# A nanobody against a GIY-YIG nuclease family protein

A phenylalanine juts from a helix of the target, a GIY-YIG nuclease family protein from Bacteroidota, and the starting nanobody gathers several side chains around its ring. Every structure and binding effect described here comes from computation, with nothing measured.

Target sequence: MPCFTYILFSTRLNLFYVGVTNNIEKRLIEHNKFASCFTSTGVPWTLLWSTSKTDRKSAERLESRLKNLTRKRKIEFMIKYKDGISQELSIKILNQLM

Starting nanobody: QVQLVETGGGLVQAGGSLRLSCAASGNISSIYIMGWFRQAPGKQRELVAAITNSRRTNYADSVKGRFTISRDNTKGSVYLQMNSLKPEDTAVYYCAAYVVRNDQIRGDYWGRGTQVTVSS

This is the structural model for those sequences.
Amino acid sequence: MPCFTYILFSTRLNLFYVGVTNNIEKRLIEHNKFASCFTSTGVPWTLLWSTSKTDRKSAERLESRLKNLTRKRKIEFMIKYKDGISQELSIKILNQLM
Amino acid sequence: QVQLVETGGGLVQAGGSLRLSCAASGNISSIYIMGWFRQAPGKQRELVAAITNSRRTNYADSVKGRFTISRDNTKGSVYLQMNSLKPEDTAVYYCAAYVVRNDQIRGDYWGRGTQVTVSS
Repeated sequence: MPCFTYILFSTRLNLFYVGVTNNIEKRLIEHNKFASCFTSTGVPWTLLWSTSKTDRKSAERLESRLKNLTRKRKIEFMIKYKDGISQELSIKILNQLM
Repeated sequence: QVQLVETGGGLVQAGGSLRLSCAASGNISSIYIMGWFRQAPGKQRELVAAITNSRRTNYADSVKGRFTISRDNTKGSVYLQMNSLKPEDTAVYYCAAYVVRNDQIRGDYWGRGTQVTVSS
């Protein structure tokens, strides 16, 4: 069953969020709609990067690796694996963070 | 782990003031954002105010000009000065802390809440 590892960014907080889900669209909506969560302080969250993995354990291994990267190395990772970059806004954000 | 304990709630007449305090314990060096949420009966919990470790603040529109958030990064404490209180401010107020590492969110922690009741 495929799973996705993904990276969000909040320009409001200037912070990343790294996670795993089997449904990125639903998960992004949850991050942006759930005012009762502390993540509401960072709305809007923008999807910067994602990749699919064949199973959840593979997605979680990548998640753990990405969580341990510094800010600079997270940005370098997303640029190196550019096929995972989600949209035009994501490219603009990454260029501004470099 | 981080534990949060709120104090300072109570009953106050409209127009009055209260000061809420929240003391953090545990691994407080990892706390990046602290803040206050509130929940009135039958309503969703909402952000009231938040403050980063660099003291950048964010307030709900309904409390701007009346409430002031502050923090002591050394003690891991956050405070909410509430002035010009209205009955609409009646709620359970929760302290919250957001832990960050490597410029990414790692988790959140919540206190058990303190009741604020504003009578007319």

Numbering runs sequentially along each chain, without an antibody scheme. The phenylalanine is target F38. Nearby, the binder's CDR3 loop pairs with the target strand at F16 and reaches the stretch from K67 to K74. Each variant makes substitutions in the incumbent, the best binder so far, and is compared with it.

## CDR3 and its neighbouring loops

What follows from N to K at position 58 in CDR2 and V to L at position 100 in CDR3?

Result: The pair is expected to reduce affinity. Binder N58 only grazes target R12 and T41, while V100 rests on target L15. The variant has no reliable pose, but lysine may be repelled by R12, or leucine may crowd L15.

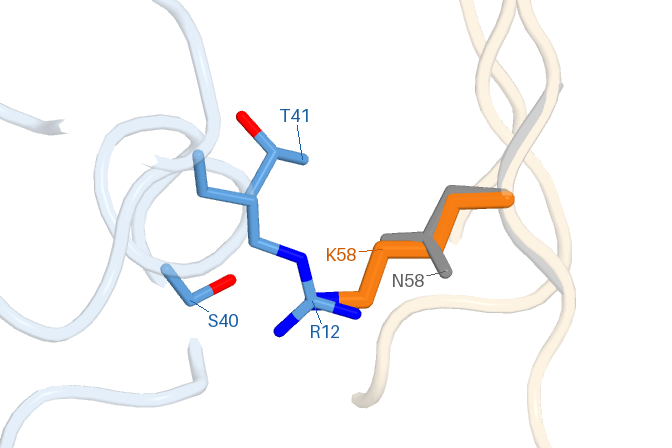
N to K at position 58, laid onto the earlier pose near target R12, S40 and T41, with the old side chain gray, the new one orange and target residues blue. Throughout, dashed lines are the polar contacts of just the one model drawn; the text counts only contacts that most of the models share.

What about Y to K at position 32 in CDR1, with A to G at 96, N to V at 102 and D to K at 103 in CDR3?

Result: Computed binding goes down. The binder sits differently, with position 32 moving from target L15 to F38 and position 96 leaving F38. Binder N102 hydrogen-bonds to the target backbone at K67 and N68, whereas valine finds no lasting partner. Lysine at 103 loses both the backbone bond to target F16 and the salt bridge to R71, whose charge it now shares.

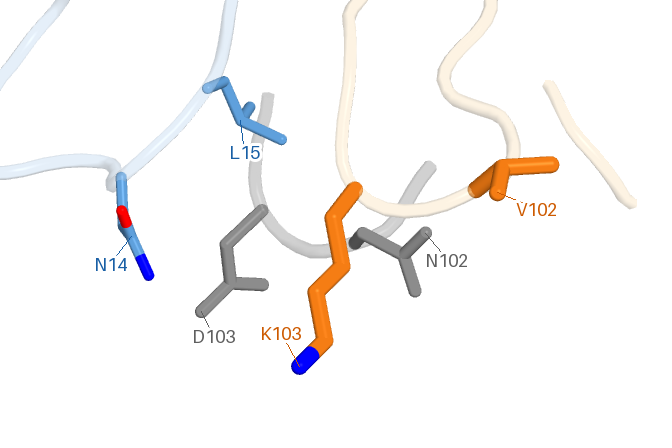
N to V at 102 and D to K at 103 near target N14 and L15, with the old binder laid onto the new pose.

How does the binder fare with A to V at position 50, Y to I at 98, D to G at 103 and Q to S at 104?

Result: Computed binding stays about level. Glycine gives up the salt bridge to target R71 but keeps the main-chain bond to F16. Serine retains only F16 among the target partners of binder Q104, losing V18, K67 and K74. Isoleucine stays on target F38, and valine at 50 in CDR2 now packs against F38 and T41, which may offset the losses.

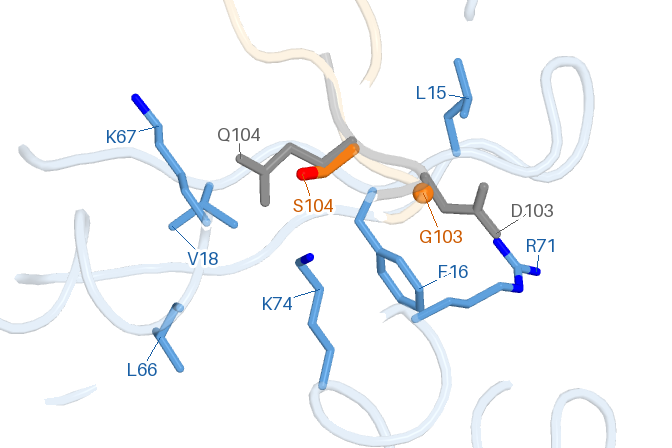
Q to S at 104 and D to G at 103, with target F16, V18, K67, R71 and K74.

## Along the target strand

What comes of N to E at position 58 and I to L at 105?

Result: These substitutions are expected to enhance affinity, and the variant becomes the incumbent. Leucine in CDR3 keeps the backbone bond to target F16 and the packing on W45, though it leaves Y17. Glutamate only brushes target S40 and T41. The contacts do not explain the gain, although an acid may suit the neighbourhood of target R12.

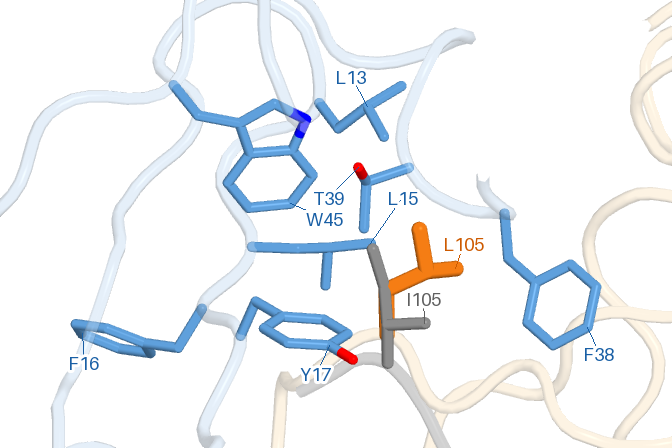
I to L at 105, with target L15, F16, Y17 and W45.

What happens with I to R at position 33, D to E at 103 and G to Q at 107?

Result: Computed binding goes down sharply, and no dependable pose emerges. In the incumbent, binder I33 lies against target T41, where a long, charged arginine may fit poorly. Glutamate at 103 keeps the charge that pairs with target R71 but lengthens its reach. Binder G107 has no steady contact, though replacing a glycine can restrict a loop.

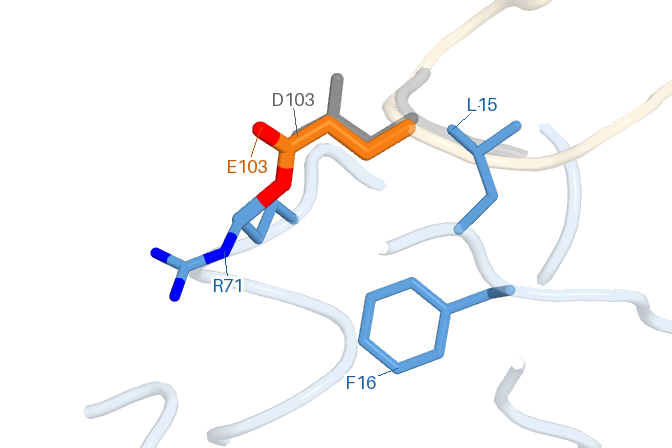
D to E at 103, with target L15, F16 and R71.

And with A to P at position 96 and D to T at 103?

Result: This combination is expected to hurt. Proline still meets target F38, and threonine still bonds to the F16 backbone and touches R71, but cannot form a salt bridge. Lost charge pairing or proline strain at the base of CDR3 may be responsible, despite a new hydrogen bond from binder R56 to the target T41 backbone.

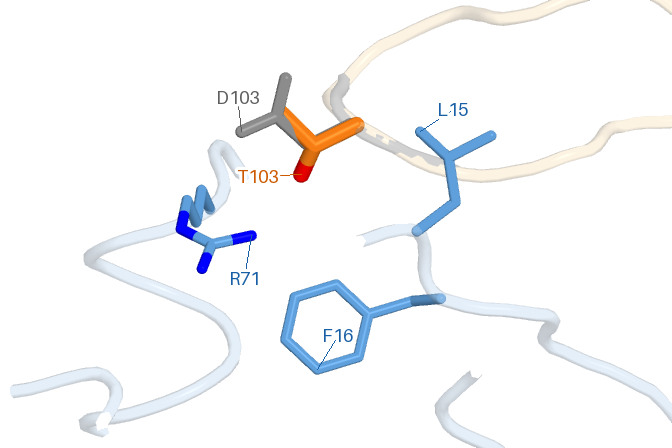
D to T at 103, with target L15, F16 and R71.

## The tip and flanks of CDR3

What is the effect of N to W at position 102, Q to E at 104 and R to E at 106?

Result: The set is expected to reduce affinity greatly. Binder N102 bonds to the target K67 backbone, Q104 fits among target F16, V18, K67 and K74, and R106 lies beside the similarly charged K67. The variant cannot be placed with confidence. Tryptophan may be too bulky for the tip, or glutamate at 104 too costly to bury.

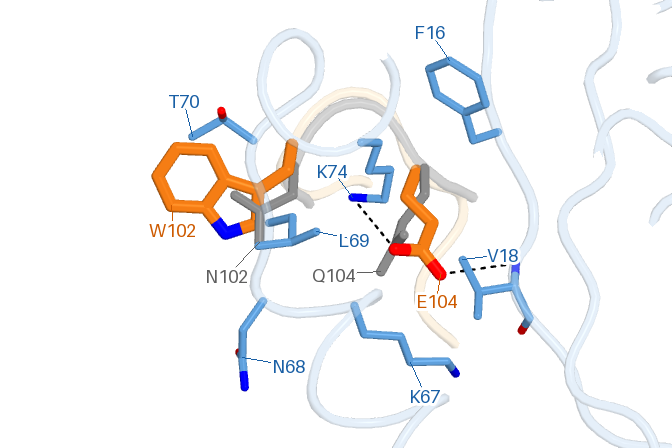
Q to E at 104 and N to W at 102, with target F16, V18, K67, N68 and K74.

Where do Y to L at position 32, Y to K at 98 and L to F at 105 lead?

Result: Computed binding goes down. Position 32 trades target L13 for L15. Phenylalanine at 105 adds target L13, L15 and Y17 to its contact with W45, so broader packing does not guarantee a better design. Lysine at 98 still touches target F38, but may pay for bringing a charge to that nonpolar surface.

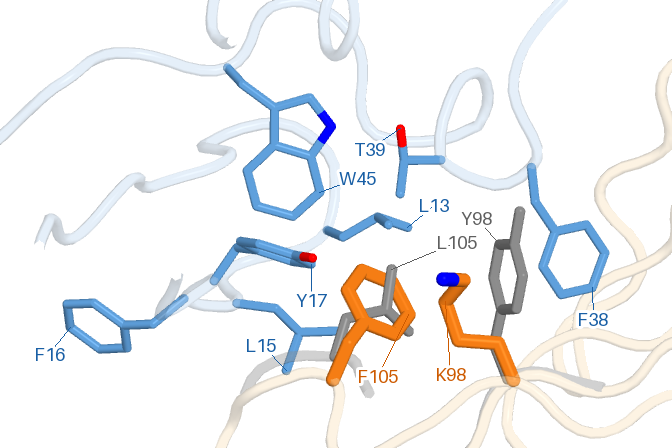
L to F at 105 and Y to K at 98, with target L13, L15, Y17, F38 and W45.

## CDR2 and the target's R12 loop

What do R to I at position 56, Y to Q at 98, R to Y at 101 and D to V at 108 do together?

Result: They are expected to help, and all four enter the incumbent. Binder R56 sits close to the positive target R12; isoleucine packs against it instead, and binder E58 now forms a salt bridge with it. Valine at 108 gains contact with target F38, glutamine at 98 stays there, and position 101 has no steady partner either way. Relieved repulsion and added nonpolar packing are both plausible causes.

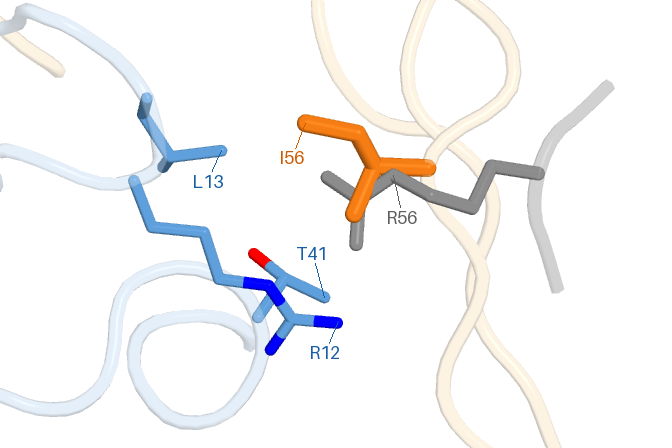
R to I at 56, with target R12, L13 and T41.

How do E to N at position 58, V to T at 99 and D to G at 103 compare?

Result: Computed binding is essentially unchanged. The salt bridges to target R12 and R71 both disappear, but asparagine hydrogen-bonds to target S40 and packs on F34 and T41, perhaps compensating. Position 99 makes no steady contact before or after.

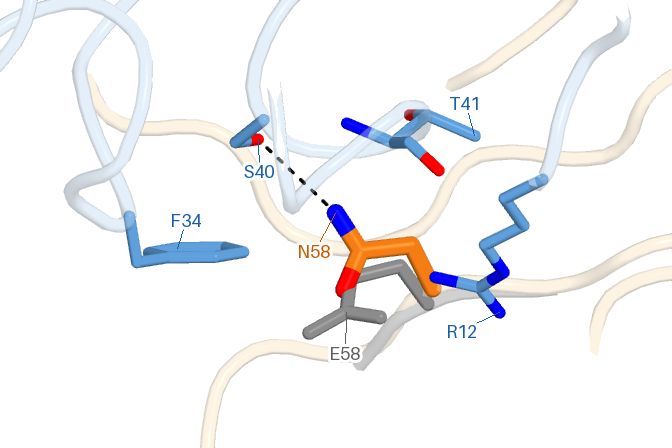
E to N at 58, with target R12, F34, S40 and T41.

What of Y to F at position 32, T to I at 57 and D to G at 103?

Result: The trio is expected to hurt. Position 32 stays on target L13 and L15, and 57 still skims R12. The visible losses are the salt bridge to target R71 and the bond from binder N102 to the target N68 backbone, suggesting a looser CDR3 tip.

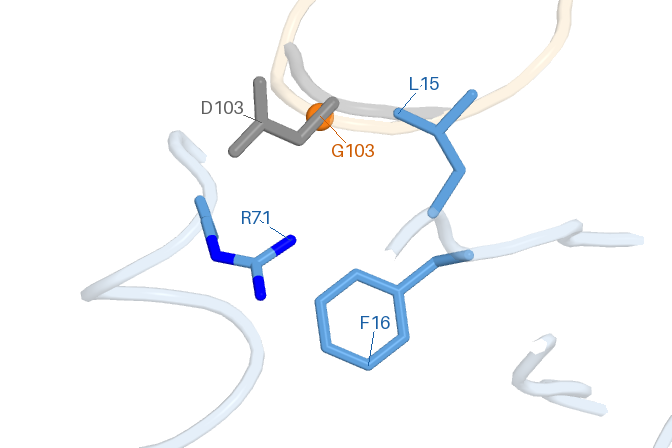
D to G at 103, with target L15, F16 and R71.

What if the only substitutions are E to N at position 58 and D to G at 103?

Result: Computed binding goes down. Both salt bridges are lost again, and this time asparagine merely packs on target T41, with no bond to S40. The earlier, level variant differs only by threonine at 99, so any benefit from that residue is presumably indirect.

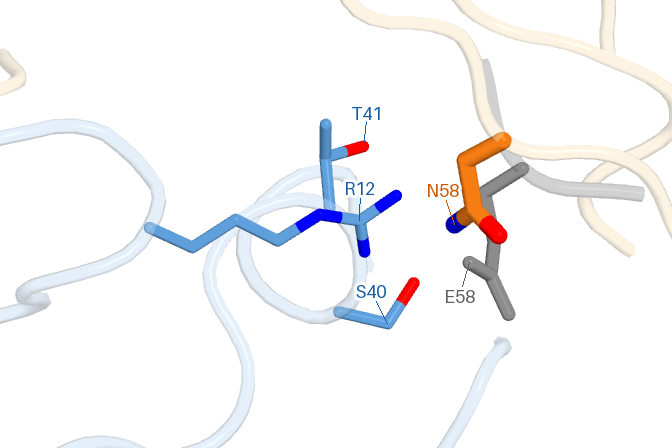
E to N at 58, with target R12, S40 and T41.

## Around target K67 and the leucine patch

What follows from serine at three sites: T to S at position 57, A to S at 96 and N to S at 102?

Result: The variant is expected to reduce affinity. Positions 57 and 96 keep their contacts, but binder A50 slips off target F38. Serine at 102 preserves only the main-chain bond to target K74, losing the bonds to K67 and N68 and the packing on L69 and T70. It is probably too short to stand in for the amide.

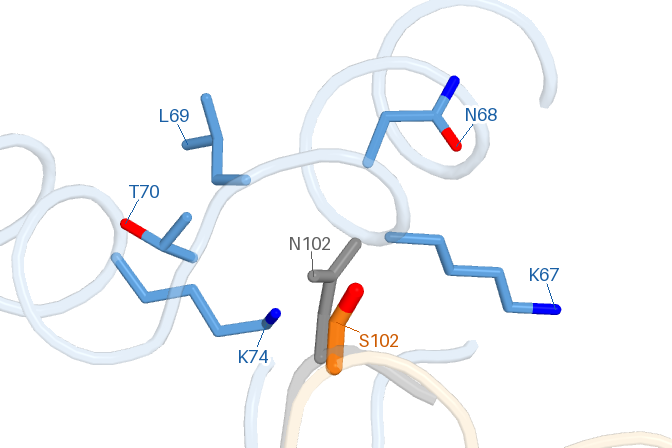
N to S at 102, with target K67, N68, L69, T70 and K74.

What happens with I to V at position 33, N to V at 102 and D to N at 103?

Result: Computed binding goes down steeply, leaving no trustworthy pose. Valine shortens the side chain at 33 that meets target F38, and at 102 it offers no side-chain hydrogen bonds. Asparagine at 103 removes the charge facing target R71. Any of these could contribute.

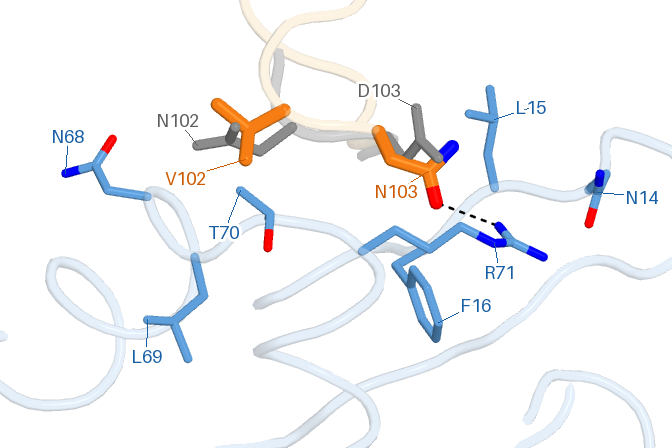
N to V at 102 and D to N at 103, with target F16, N68, L69, T70 and R71.

How about Y to D at position 32, A to V at 50 and D to Q at 103?

Result: These are expected to hurt badly. Aspartate all but abandons target L13 and L15, a nonpolar patch ill suited to a charge. Glutamine replaces the salt bridge to target R71 with a hydrogen bond. Valine adds contact with target T41, while binder L47 loses F38. Since valine at 50 also appears in a level variant, the other two are likelier causes.

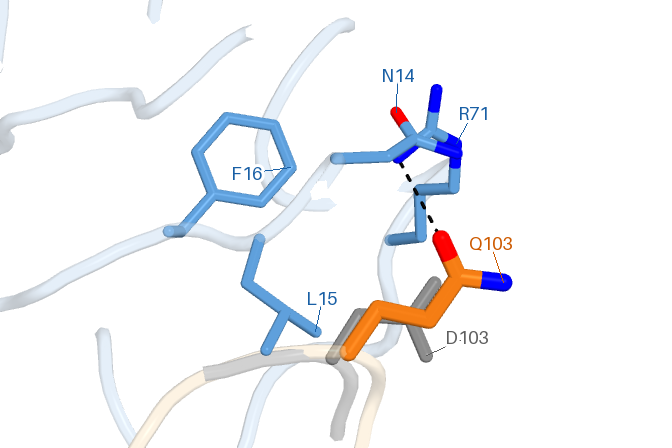
D to Q at 103, with target L15, F16 and R71.

What comes of Y to F at position 32, T to I at 57 and R to D at 106?

Result: Computed binding goes up, and this variant becomes the incumbent. Phenylalanine keeps target L13 and L15, and isoleucine hardly reaches R12. Aspartate only grazes target K67, but removes the positive charge beside it. The same substitutions at 32 and 57 fare worse alongside glycine at 103, which suggests that keeping binder D103, relieving repulsion at 106, or both, makes the difference.

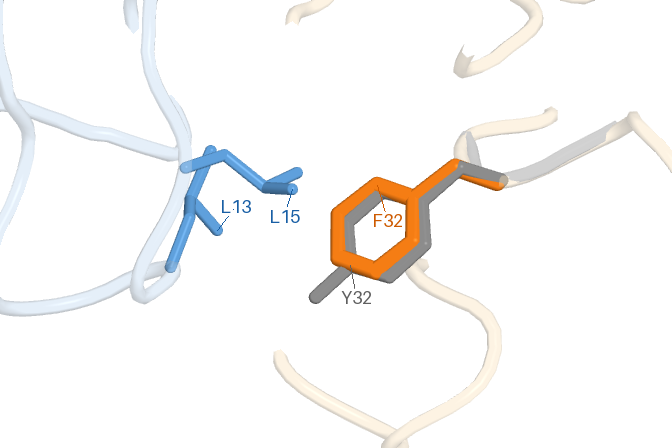
Y to F at 32, with target L13 and L15.

## What this target wants

This last incumbent is the best design overall. Its computed binding is far above that of the start, and its interface is modelled with moderate confidence. It carries F32, I56, I57, E58, Q98, Y101, L105, D106 and V108.

Final nanobody: QVQLVETGGGLVQAGGSLRLSCAASGNISSIFIMGWFRQAPGKQRELVAAITNSRIIEYADSVKGRFTISRDNTKGSVYLQMNSLKPEDTAVYYCAAQVVYNDQLDGVYWGRGTQVTVSS

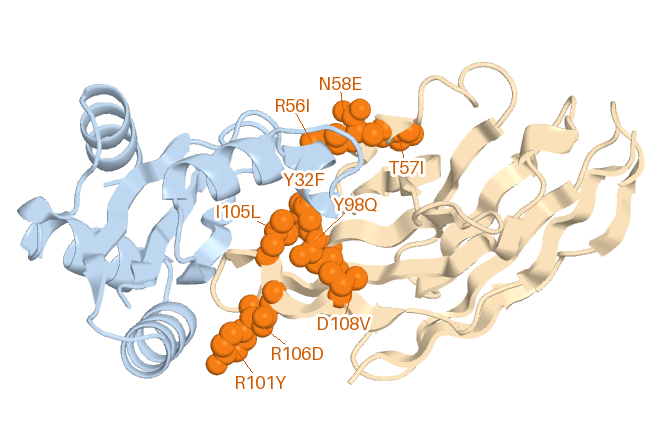
The final complex, with the target pale blue, the binder pale orange and side chains that differ from the start as orange spheres.

The predictions favor uncharged side chains around target F38, supplied by binder I33, F37, L47, A50, A96 and Q98. They also favor an aromatic ring at 32 over target L13 and L15, and leucine at 105 against target W45.

In CDR3, the binder backbone at 103 and 105 pairs with target F16, and binder Q104 fills the space between target V18 and K67. Asparagine is preferred at 102, since every variant replacing it loses computed binding. Aspartate at 103, facing target R71, is the safest choice, although glycine is tolerated in some combinations.

Near target R12 and K67, the predictions favor neutral or acidic partners, such as binder I56, E58 and D106. They argue against positive charge beside those residues, any charge on the leucine patch, and bulk at 102. Because substitutions always come in groups, each of these preferences remains an inference.